Biochemist: The target is a 3D domain-containing protein from Clostridium beijerinckii, with the sequence MTKKKEAEEKEQEKSVTPEWKDFILTFYTSLDSENSSAGPVTCQNKPLTPGGVANNVIPLNTQIYLDGYGQVTVNDKGSDKYFGVDNRLDVFVQREPGEDDHDYFRRVNSYGVQRVRGYIVK

The starting design is a 69-residue minibinder: NREDVDEEEFRRAIRELAELAPELPDDDPDYLIYENFLIRLDRNGGRPDPIAMGYILELIERLEERRRR

Structure prediction before any mutation:
Amino acid sequence: MTKKKEAEEKEQEKSVTPEWKDFILTFYTSLDSENSSAGPVTCQNKPLTPGGVANNVIPLNTQIYLDGYGQVTVNDKGSDKYFGVDNRLDVFVQREPGEDDHDYFRRVNSYGVQRVRGYIVK
Amino acid sequence: NREDVDEEEFRRAIRELAELAPELPDDDPDYLIYENFLIRLDRNGGRPDPIAMGYILELIERLEERRRR
């Protein structure tokens, strides 16, 4: 195995295809029980919206494509304990019309941790 | 001013869940649910919450049923 051949293959992949990596997804709601004392808002004090994710090290406003989920935008932060790494994303899930608090919490929490492939959109 | 869930009962339920769920394989759907739930608790500072309490009890019951089989 030669390092030169491996490096050339790596460079070609970057120039033609995105750099896929593994992401660990968790899911949160707009319920008071899941949000800070600031309420159901992002770290920039904006409304929680579908397509938003929390991560503490990926720059805010970075767009990420997640296989099976589509494109998301880093617009929030979570605890450093879980989100101080670059491969954990806390995904906001919007309440469905007419969904009460119990059904909302149950639905979203029952997704569980998901492991998906994705890439940072350039 | 809500006092729907006793703090000691809430913490006891969490401990009971924590004794049951780690017995599951890392890729078990119920373990993955438990893992997500731990992050929810961290996000709210572990405050007693009736919605979370109800969910914990449902999950405990399901895990205990699986254990008995």

How does it sit?

Structural biologist: Its second helix runs from target G112 and V113 across T26, F27 and Y28 toward the acidic E34, D76 and D90. Its third helix lies against the target helix bearing H102, F105 and R106. All structures and outcomes here are computed, and none has been tested experimentally.

Biochemist: What happens with I33F and I51L?

Structural biologist: That variant ranks far lower than the start. Binder 33, in the second helix, still meets target S110, and 51, in the third, still meets D101, H102 and F105. However, binder L32 loses its backbone hydrogen bond to target V113, and binder R40 its salt bridge to E34. The new shapes may seat the helices less well.

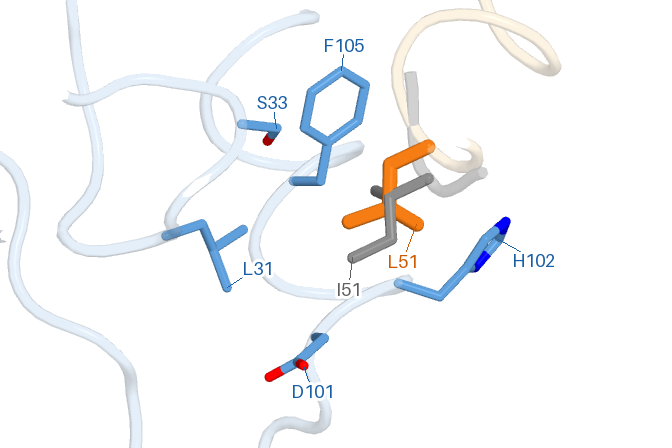
I51L near target D101, H102 and F105, with the old side chain gray, the new one orange and target residues blue. Only one of the repeated predictions is pictured each time, with dashes for its possible hydrogen bonds; the text counts only contacts that most of the models share.

Biochemist: And L32A, E35F, R47K and E58D?

Structural biologist: They underperform badly in silico. Binder A32 and D58 keep their predecessors' partners, F35 adds target Y82 and R88, and loop residue K47 loses a glancing contact. The contacts don't explain the drop.

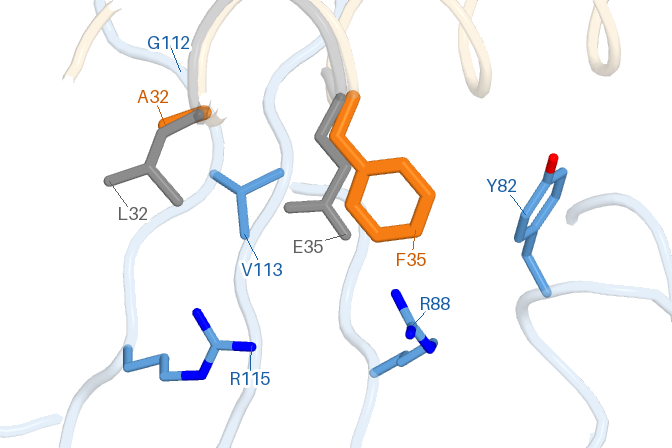
L32A and E35F with target Y82, R88 and V113.

Biochemist: What about I39S, D42N, R43H and R47K?

Structural biologist: The combination is predicted to diminish binding. Along the binder's second helix, S39 no longer reaches target F83, N42 loses the hydrogen bond to S79, and H43 gives up the salt bridges to D76 and D90. Shorter, mostly neutral histidine probably suits that acidic patch poorly.

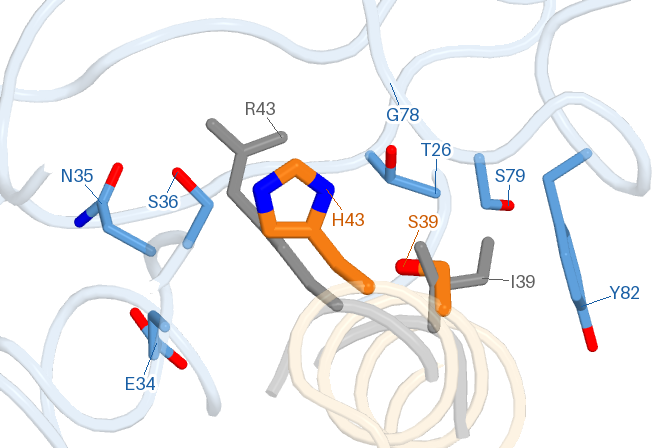
R43H and I39S with target T26, E34 and Y82.

Biochemist: Suppose we take P25S, I39E, I51V and G54A.

Structural biologist: That ranks lower. Binder E39 keeps its neighbors but brings negative charge close to target D90, a plausible cost. Binder V51 retains its partners, A54 grazes target H102, and S25 stays off the interface. Binder Y55 also loses its hydrogen bond to target S110.

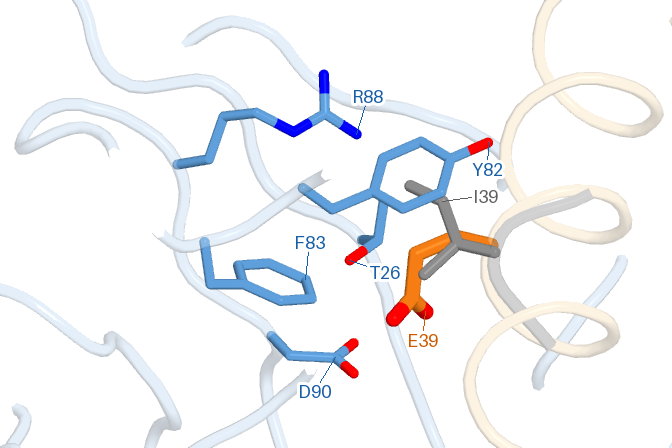
I39E with target Y82, F83 and D90.

Biochemist: L32E alone?

Structural biologist: It is predicted to diminish binding sharply. The leucine rests against target G112 and V113, hydrogen bonding to V113 backbone to backbone. Glutamate trades all that for a salt bridge to target R115, apparently a poor substitute for a close nonpolar fit.

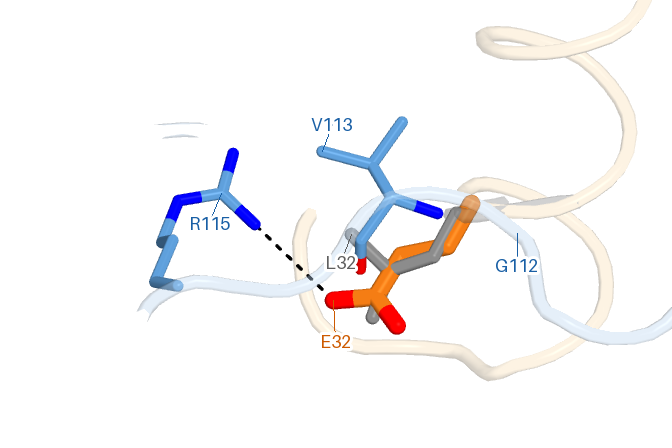
L32E with target G112, V113 and R115.

Biochemist: How do D42E and A52S fare?

Structural biologist: They underperform in silico. Binder E42 keeps its hydrogen bond to target S79 and adds contact with K81, while S52 only brushes S33 and F105. No lost contact accounts for it.

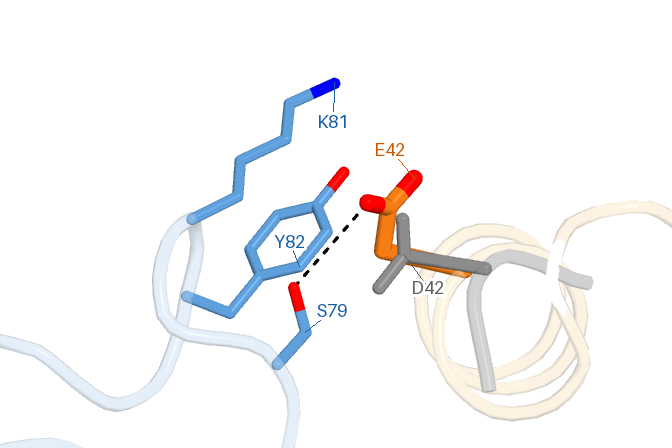
D42E with target S79, K81 and Y82.

Biochemist: And N36D, R40Y, R43K and N44R?

Structural biologist: The variant ranks much lower. Binder D36 loses the hydrogen bonds to target N109 and the F27 backbone, probably because aspartate lacks asparagine's donor group. Binder Y40 forfeits the salt bridges to target E34 and D90. Binder K43 bridges to both and R44 meets target S33, seemingly without compensating.

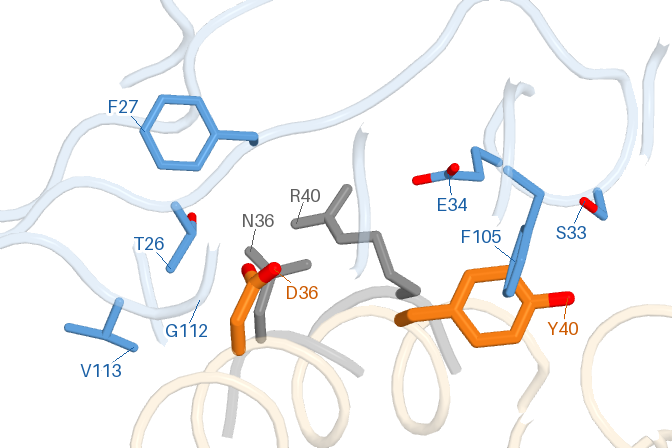
R40Y and N36D with target F27, E34 and F105.

Biochemist: What does E35D do?

Structural biologist: It ranks lower. Either acid in the binder's second helix touches target V113, so the contacts offer no explanation. Aspartate's weaker preference for helices might matter.

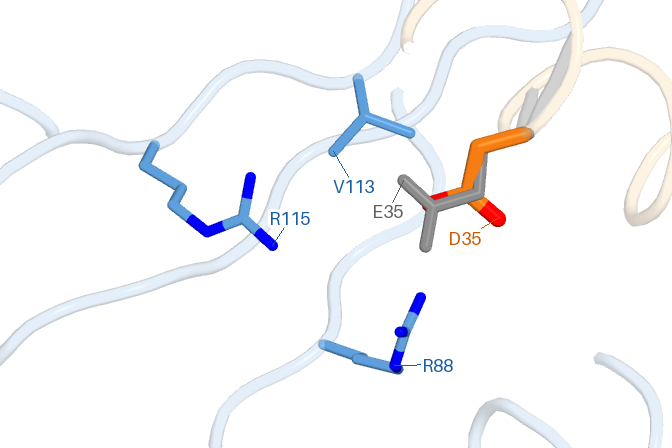
E35D with target R88, V113 and R115.

Biochemist: What about I33V and I39V?

Structural biologist: The pair outperforms the start in silico and becomes the current lead. Binder V33 still meets target S110, and V39 still meets T26, Y82 and F83. Valine may fit more comfortably while staying nonpolar, but neither mutation can be credited alone.

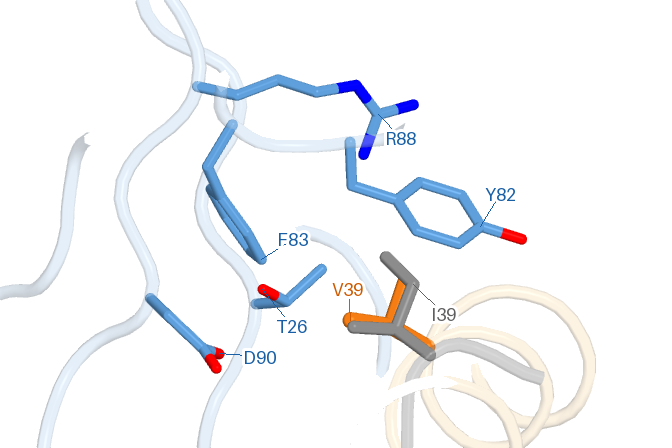
I39V with target T26, Y82 and F83.

Biochemist: Add A52I to that?

Structural biologist: It is predicted to boost binding and is carried forward. In the binder's third helix, alanine only grazes target F105, whereas isoleucine settles against both F105 and S33, probably filling a gap. Binder F37 and R43 gain hydrogen bonds to target N109 and N35, respectively, though R43 loses its bridge to D90.

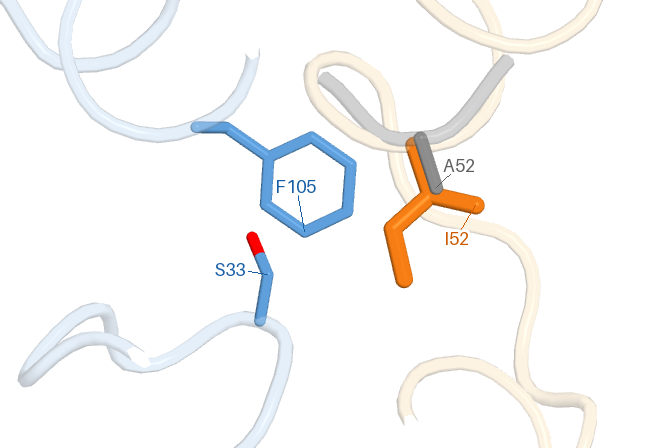
A52I with target S33 and F105.

Biochemist: And R2P?

Structural biologist: The ranking is essentially unchanged, so the current lead stays. Neither side chain in this binder loop engages the target.

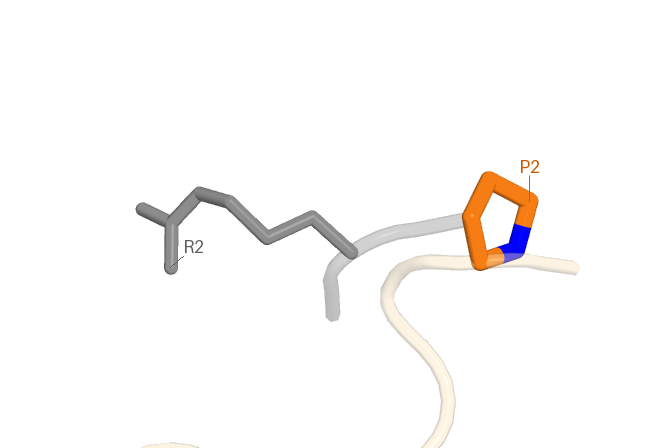
R2P, with no target residue close enough to draw.

Biochemist: How about N36P?

Structural biologist: It ranks far below the current lead. Proline cannot make the asparagine's hydrogen bonds to target F27 and N109, and it may distort the helix. Consistent with that, binder L32 loses hold of target G112 and V113.

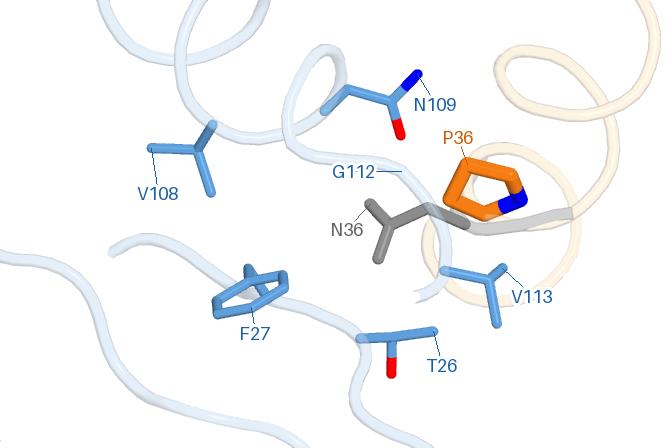
N36P with target F27, N109 and V113.

Biochemist: V33Y with L38I?

Structural biologist: They underperform heavily in silico. Binder Y33 reaches target G112 as well as S110, residue 38 still just skims Y82, and binder F37 loses its backbone hydrogen bond to target N109. Both variants with a ring at 33 rank far lower, suggesting limited room, though each carries another mutation.

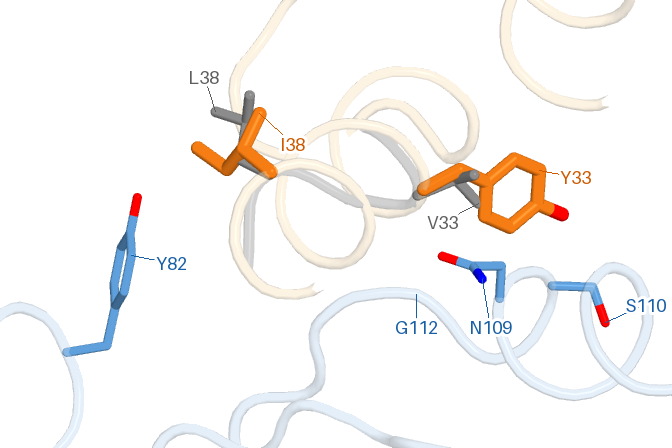
V33Y and L38I with target Y82, S110 and G112.

Biochemist: What of V33I, G54R, Y55F and R69Q?

Structural biologist: This variant ranks higher and takes over as the current lead. The restored binder I33 touches target N109 and S110. Binder R54 lies against target H102, despite the like charge of nearby R106, and F55 keeps tyrosine's contacts with F105, R106 and N109. Binder E58 loses a hydrogen bond to H102, and Q69 is off the interface. Broader surface contact may explain the net gain.

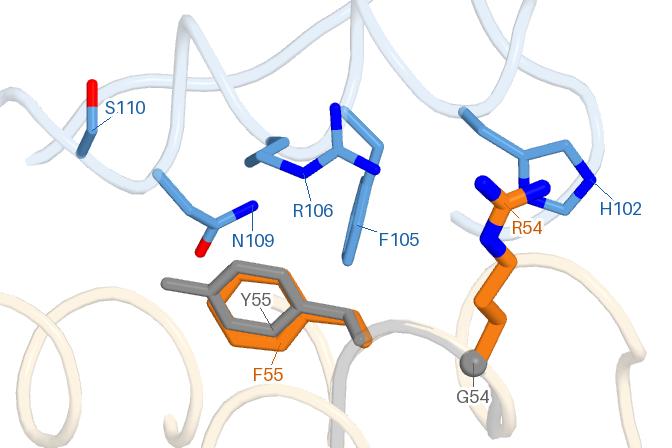
Y55F and G54R with target H102, F105 and R106.

Biochemist: And P50L?

Structural biologist: It ranks about level and is not kept. Either residue in the binder's third helix makes only marginal contact with target H102.

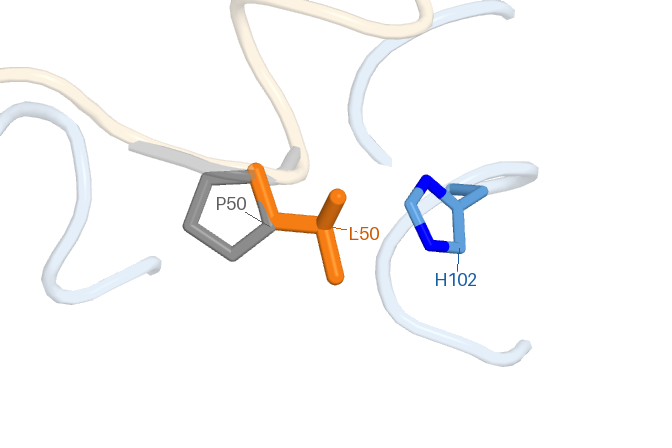
P50L with target H102.

Biochemist: What about L32V, L38M, R40E and R47K?

Structural biologist: Together they are predicted to diminish binding. Binder E40 faces target E34 and D90 with like charge, likely turning attraction into repulsion. Binder K47 loses the hydrogen bonds that arginine makes in the current lead to the backbone of target D32 and S33. Binder V32 keeps its backbone bond, and M38 remains peripheral.

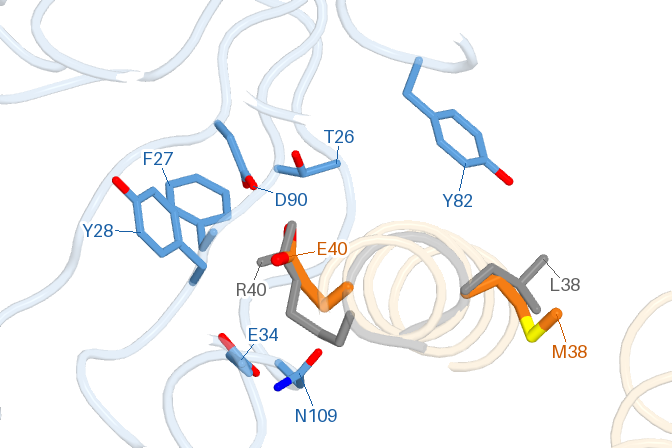
R40E and L38M with target E34, Y82 and D90.

Biochemist: And N36Y, V39H, I51F and R54S?

Structural biologist: That ranks far lower. The pose shifts, with binder Y36 and H39 both hydrogen bonding to target D90. Binder F51 adds target S33, while S54 leaves H102. Binder 36 loses its bond to target N109, and binder L32 its bond to V113. The bulkier side chains may displace the helices.

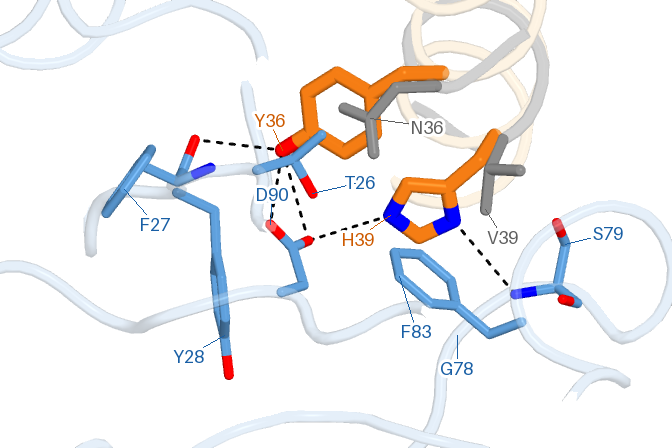
N36Y and V39H with target F27, F83 and D90, the old binder laid onto the new pose.

Biochemist: Which design is best overall?

Structural biologist: The one carrying I39V, A52I, G54R, Y55F and R69Q, with position 33 back to isoleucine. It ranks far higher than the start, and its interface is predicted with confidence. Its sequence is NREDVDEEEFRRAIRELAELAPELPDDDPDYLIYENFLVRLDRNGGRPDPIIMRFILELIERLEERRRQ

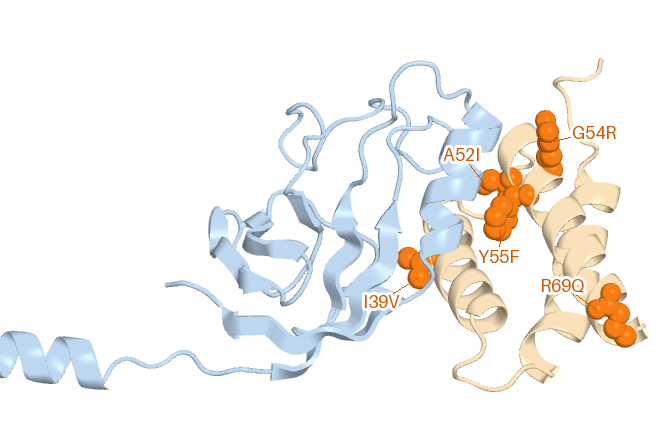
The final complex, with the target pale blue, the binder pale orange and side chains that differ from the start as orange spheres.

Biochemist: So what does this target want from a binder?

Structural biologist: Along the binder's second helix, the predictions favor leucine at 32 and glutamate at 35 against target V113, asparagine at 36 to hydrogen bond with F27 and N109, and compact nonpolar residues at 33 and 39. They favor binder arginines at 40 and 43 for the target's acidic patch, aspartate at 42 for S79, and arginine at 47 for the nearby loop backbone. Around target F105, they favor a nonpolar cluster of binder F37, I51, I52 and F55, with A52I the one gain traced to a single mutation.

They disfavor glutamate at binder 32, aspartate at 35 and proline at 36. On weaker evidence, from combined mutations, they also disfavor rings at 33 and acids at 36, 39 or 40.